Engineer: The target is a flavin reductase from Micromonospora.

Target sequence: MNGGTRPHPASPDDHLPVTADWICSTCGADWPCATKQSRLLEEYGHDRAALGVYLASCLAAASAELRRVPVDVLQQRFTGWLPRQRRPF

Starting minibinder sequence: GKVKIVHPVHVNGRRIRMEVIVDEKDKENFEDLREAFLRAALLFLELVEDPSAKELEAIFEADGHTYIAKVRYNEKKKEYEIILKQIN

This is the structural model for those sequences.
Amino acid sequence: MNGGTRPHPASPDDHLPVTADWICSTCGADWPCATKQSRLLEEYGHDRAALGVYLASCLAAASAELRRVPVDVLQQRFTGWLPRQRRPF
Amino acid sequence: GKVKIVHPVHVNGRRIRMEVIVDEKDKENFEDLREAFLRAALLFLELVEDPSAKELEAIFEADGHTYIAKVRYNEKKKEYEIILKQIN
């Protein structure tokens, strides 16, 4: 029934950027939403360079579509949430 | 030594392949690359906005380093290429 004959259905909380407005597909917030940010940090773990390059690619794509938004504002939106140092404990 | 970090993105029908070449010691300091990423995004936007441009290149300084950025559309792969290389 579930085996190799049926693809796993897409999660309803994929948190993907949709349309040219870059709105989160799941929660309706500006992408990357808080949930996506947390998942990206978990997915990339210690590989901050790869995450940075991924988000820089998204920034470039978004700059071409969100033409009314200054690119430095988009920079803050796409990369400004990244931790600059390890979390204090 | 220099290391290359590559990440393809496919979003809203646009394929973008970003390649970043930096000194290995700077790989762990992503925050030092934010200005360089901003400058690369601005160059990319300039490419997209100019229908006559196939490729753009810029040399700039950011955070104590010199970078060369190159943006182009690869017609064979149907994707944009953004190359950001630290050259000092």

Analyst: Every structure and outcome here is a computational prediction, with no assay behind it.

Engineer: What does the first round, N12V+F44Y, do to the starting binder?

Analyst: It is expected to reduce affinity, so the start remains the template, the best design so far. In a binder loop, valine still touches target T19 but cannot make asparagine's hydrogen bonds to the T19 backbone and target E65. On helix 1, either ring at 44 meets target A60. The lost bonds are a plausible cause, though the edits aren't separated.

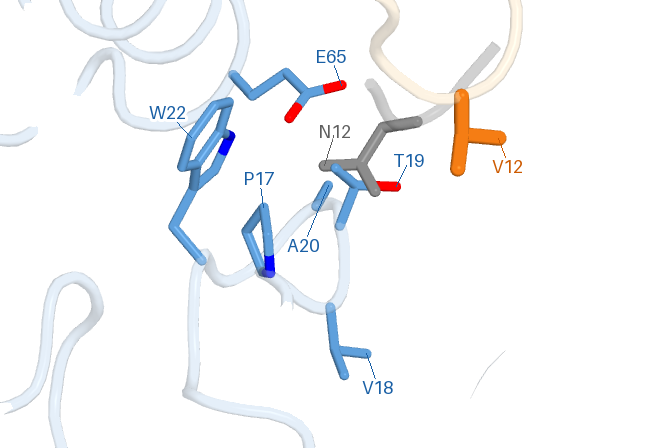
N12V near target T19, W22 and E65, with the old side chain gray, the new one orange and target residues blue. Each close-up shows one of several predicted models, with close polar atoms joined by dashes; the text goes by what most predictions agree on, which may be fewer bonds.

Engineer: What about F37V+L42F, both on helix 1?

Analyst: Predicted affinity falls, and the template stays. Binder F37 spans target G52, V53 and A56, whereas valine reaches only A56. F42 keeps leucine's contact with target V71, but binder A41 loses target L59. Small target residues leave room that a ring probably fills better.

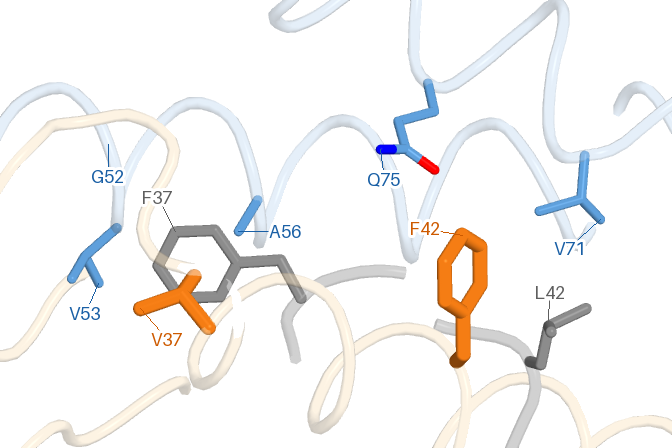
F37V+L42F with target G52, V53, A56, V71 and Q75.

Engineer: And I5V+K27E?

Analyst: Expected affinity is about unchanged, and neither edit is kept. On strand 1, valine covers target A49 and V53 as isoleucine does. In the loop, E27 only grazes target A49, where lysine rests against it, suggesting that this contact has some leeway.

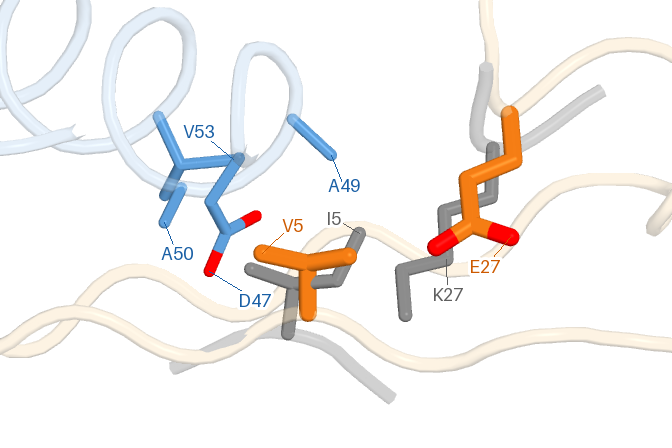
I5V+K27E with target D47, A49, A50 and V53.

Engineer: How does E35A+F44L fare on helix 1?

Analyst: The pair is expected to reduce affinity and is dropped. Binder position 35 hardly reaches target Q75 in either form, and leucine at 44 still meets target A60. Binder N12 loses its packing against target E65, but the contacts offer no clear explanation.

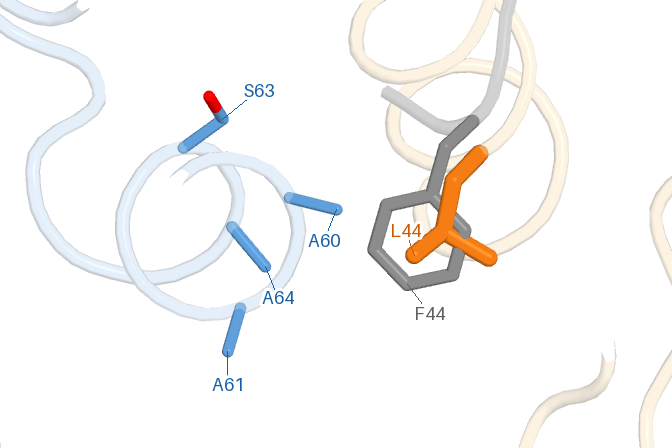
F44L beside target A60, A61, S63 and A64.

Engineer: What happens with I16A+F37I?

Analyst: A large drop in affinity is predicted, and the binder cannot be placed reliably. In the template, I16 on strand 2 lies against target A61, and F37 covers target G52, V53 and A56. Shrinking both may remove too much nonpolar surface.

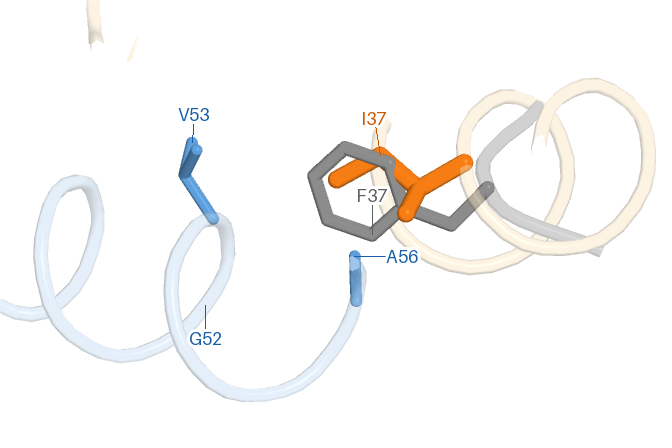
F37I, with the variant laid onto the template's pose, near target G52, V53 and A56.

Engineer: And P8S+D32G?

Analyst: This is expected to enhance affinity, and it becomes the template. Neither position 8 on strand 1 nor 32 on helix 1 contacts the target consistently, before or after. However, binder E28 now lies against target R48 and hydrogen-bonds to the backbone of R48 and A49, while binder N12 loses its bond to target T19. Removing proline and adding glycine both free the backbone, which might let the E28 loop settle differently.

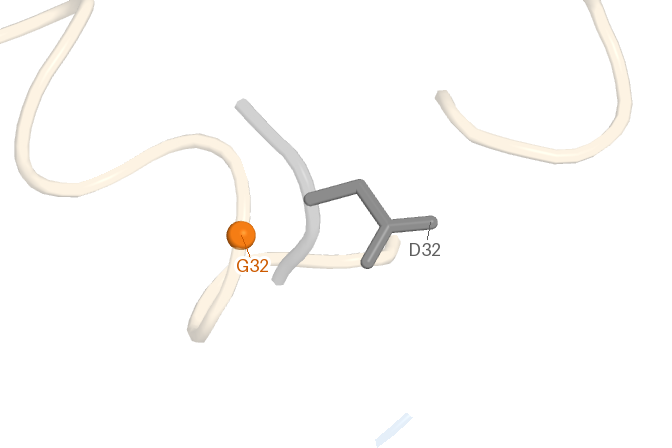
D32G, with no target residue close enough to be drawn.

Engineer: On that template, what does N12S+D26N do?

Analyst: It lowers predicted affinity, so both loop edits are discarded. Serine preserves the contacts with target T19 and E65, and position 26 still has no stable partner. Binder E28 loses its new backbone bonds, which may account for the decline indirectly.

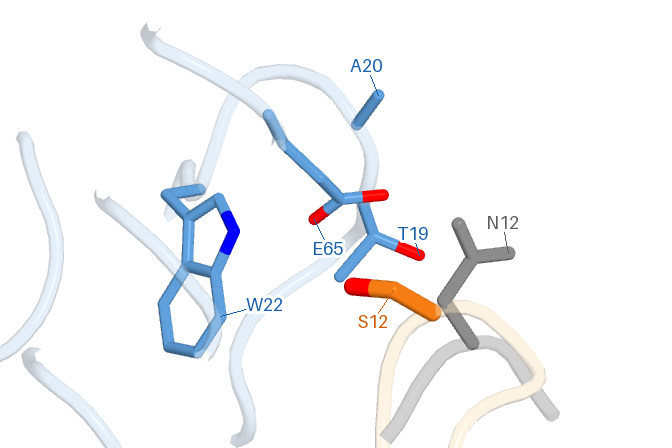
N12S among target T19, A20, W22 and E65.

Engineer: What comes of I16T+A41M?

Analyst: Affinity is expected to fall, leaving the template in place. The smaller, more polar T16 only skims target A61. On helix 1, M41 adds target V71 to alanine's contacts with L59 and A60, yet binder E28 again loses its backbone bonds. An added contact need not mean a better overall fit.

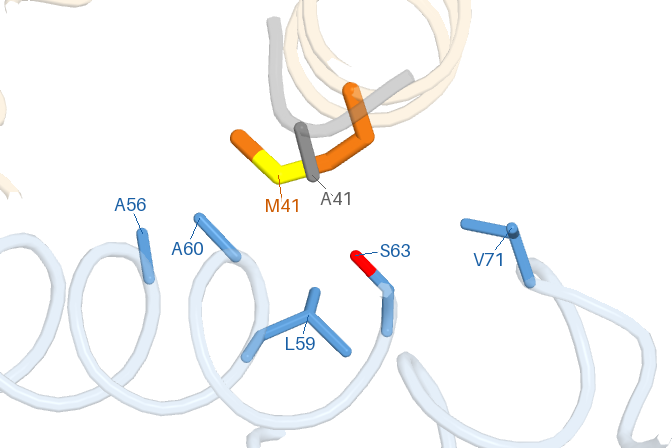
A41M facing target A56, L59, A60, S63 and V71.

Engineer: How about K27Y+E49T?

Analyst: That round is expected to reduce affinity and is set aside. Tyrosine at 27 keeps the contact with target A49. On helix 1, binder E49 forms a salt bridge with target R67, which short, neutral threonine cannot replace. That loss may matter, as may binder E28 letting go of target R48 and the A49 backbone.

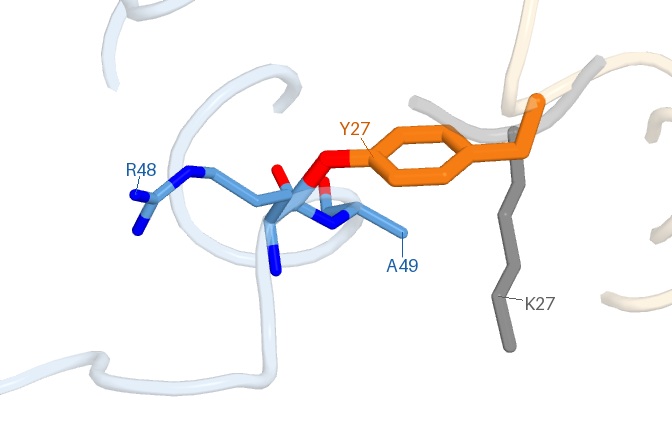
K27Y next to target R48 and A49.

Engineer: What is the prediction for H7Y+K27I?

Analyst: Much lower expected affinity, so the template holds. On strand 1, tyrosine keeps histidine's hydrogen bond to target Y44 and adds target A50, while I27 still meets target A49. Nearby, though, binder I5, V9 and M18 lose target A50, Y54 and V53, respectively. The larger ring may disturb how the sheet sits.

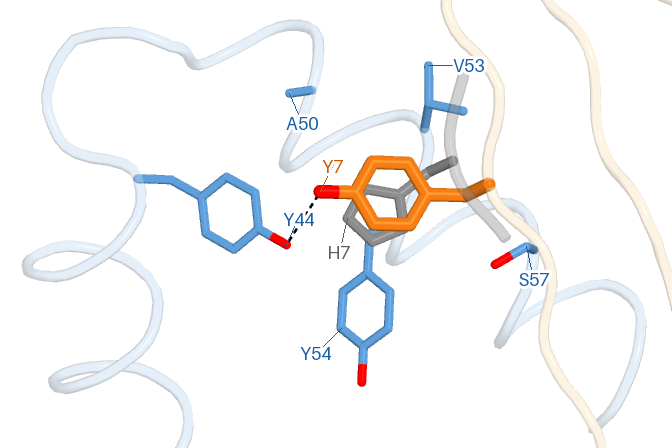
H7Y with target Y44, A50, V53, Y54 and S57.

Engineer: And V9D+F37T?

Analyst: These edits are expected to reduce affinity sharply and aren't kept. Binder V9 on strand 1 rests on target Y54 and S57, while aspartate finds no lasting contact, probably because burying a charge there is costly. T37 keeps target A56 but loses G52, and binder H7 loses its bond to target Y44.

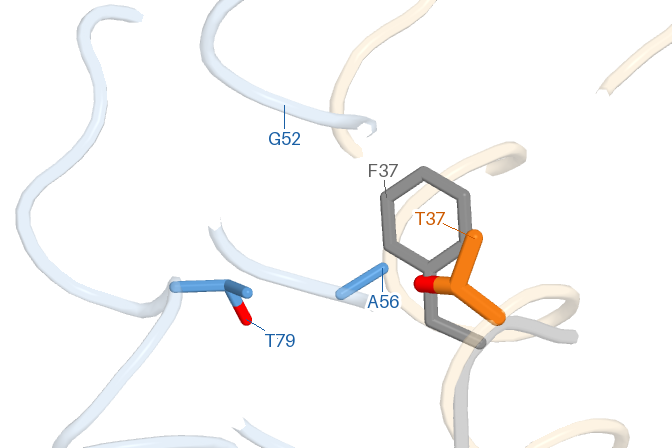
F37T near target G52, A56 and T79.

Engineer: What does H7E+F37Y give?

Analyst: It is expected to enhance affinity, and both edits join the template. E7 gives up target Y44, hydrogen bond included, and lies along target A50, V53 and Y54. Y37 holds target A56 but loses G52. These contacts don't readily explain the gain. Flexible glutamate may fit better than a ring at 7, and tyrosine preserves aromatic bulk at 37, but neither can be credited alone.

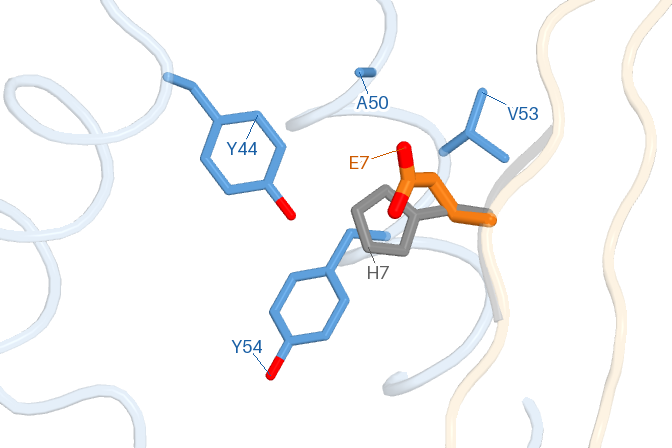
H7E with target Y44, A50, V53 and Y54.

Engineer: From there, what about R14L+E28D?

Analyst: Predicted affinity drops steeply, and the template is unchanged. On strand 2, R14 only brushes target A64 and E65, while leucine settles against target A61. Aspartate at 28, one carbon shorter than glutamate, loses the backbone bonds to target R48 and A49. Shorter reach could contribute, as could removing a positive charge near target E65.

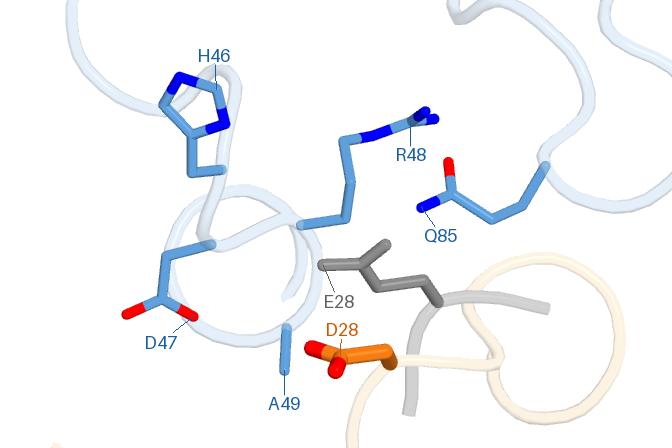
E28D near target D47, R48, A49 and Q85.

Engineer: How does M18Y+F30W turn out?

Analyst: It is expected to reduce affinity, so it is passed over. On strand 2, Y18 meets the same target residues as methionine: V53, A56 and S57. On helix 1, W30 trades target G52 for L51 and P83 and hydrogen-bonds to the target R48 backbone. Binder E28 loses its own bonds there, so the two may compete.

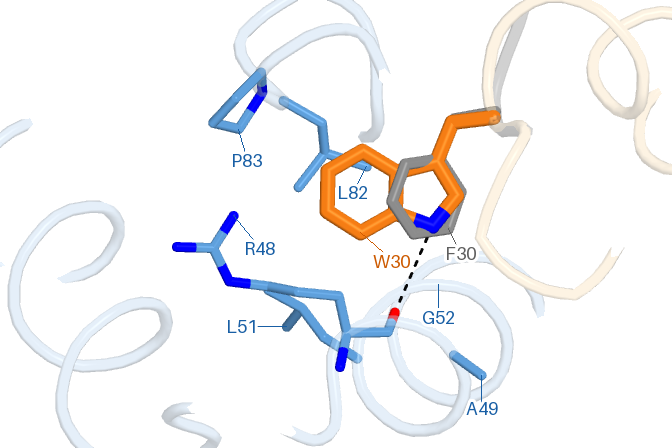
F30W among target R48, L51, G52, L82 and P83.

Engineer: And V11S+R34N?

Analyst: Modelled affinity is far lower, with no dependable bound arrangement, and the template stays. There, V11 on strand 1 nestles against target T19 and W22, while R34 on helix 1 lies along target Q75 and bonds to it through the binder backbone. Serine offers less nonpolar surface and asparagine less reach, which may undermine both patches.

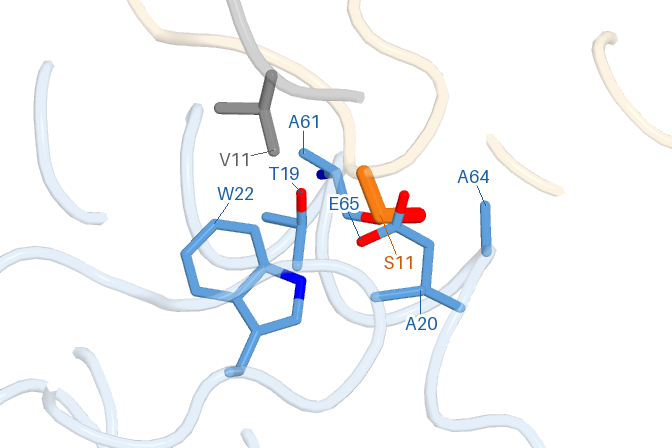
V11S, with the variant laid onto the template's pose, near target T19, W22 and E65.

Engineer: What happens with E28D+K85I?

Analyst: Reduced affinity is expected, and neither edit carries forward. Position 85 on strand 5 has no regular target contact either way. Here D28 touches target R48 and bonds to the target A49 backbone and Q85, but lacks the R48 backbone bond. Both rounds with E28D lose ground, suggesting that glutamate's length matters and that R14L may have deepened the earlier drop.

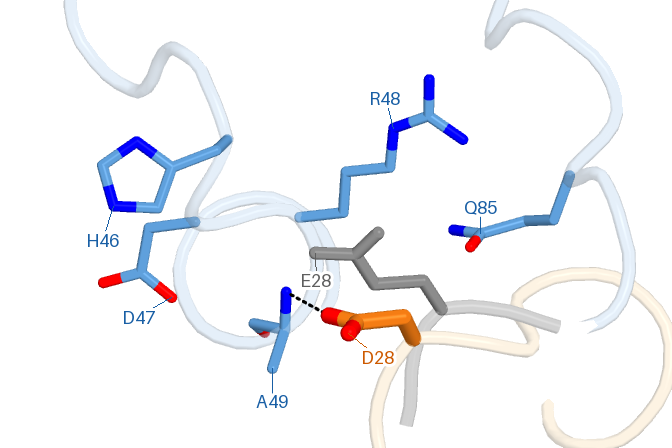
E28D beside target H46, R48, A49 and Q85.

Engineer: What about M18I+L38V?

Analyst: It is expected to reduce affinity greatly and is rejected. I18 retains target V53, A56 and S57. On helix 1, the shorter V38 keeps target Q75 but loses V71. Binder R34 also loses its bond to Q75, and binder A41 loses target A60. Side chains branched near the backbone suit helices less well, so valine may unsettle this stretch, though I18 could share the blame.

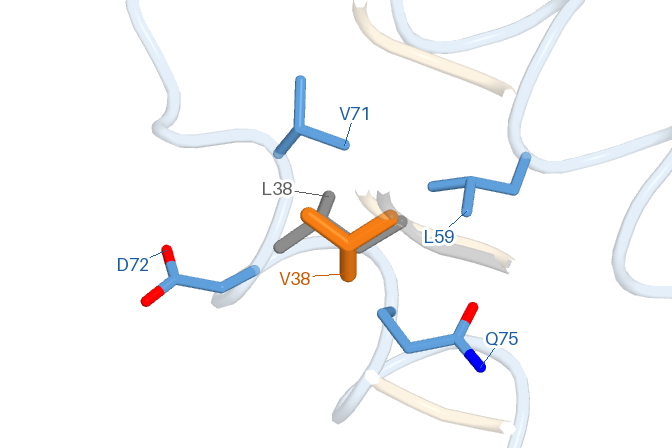
L38V with target L59, V71, D72 and Q75.

Engineer: Which design is best overall?

Analyst: The template carrying H7E+P8S+D32G+F37Y. Its predicted affinity is far higher than the start's, and its interface is modelled with confidence.

Final sequence: GKVKIVESVHVNGRRIRMEVIVDEKDKENFEGLREAYLRAALLFLELVEDPSAKELEAIFEADGHTYIAKVRYNEKKKEYEIILKQIN

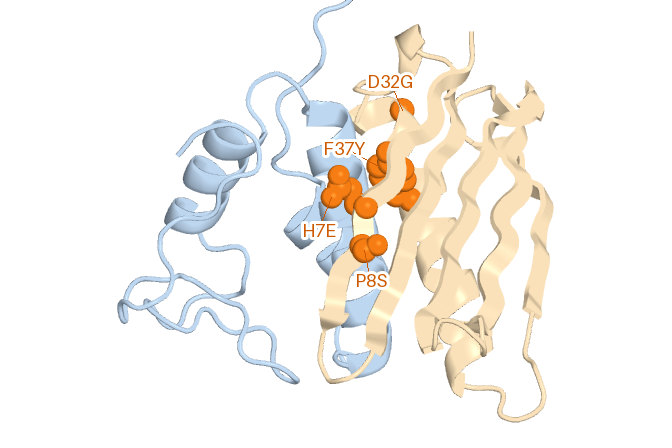
The whole final complex, with the target pale blue, the binder pale orange and the side chains that differ from the start as orange spheres.

Engineer: So what does this target want from a binder?

Analyst: The predictions favor a mostly nonpolar face against the target helix from A49 to A64, though paired edits make each preference an inference. On the binder's strands, that means isoleucine or valine at 5, valine at 9, isoleucine at 16 and methionine at 18, with V11 reaching target W22 and glutamate accommodated at 7. On helix 1, they favor phenylalanine at 30 and 44, an aromatic ring at 37 over target A56, a small residue at 41, and leucines at 38 and 42 against target V71.

Around that face, they favor polar anchors: binder E28 on the backbone of target R48 and A49, binder N12 at target E65, binder R34 at target Q75 and binder E49 at target R67. S8 with G32 appears to help indirectly. The predictions disfavor shrinking the nonpolar contacts at 9, 11, 16, 37 and 38 or swapping in short polar groups there, shortening the acids at 28 and 49, and adding bulk at 7, 30 or 41, where new contacts come with losses elsewhere.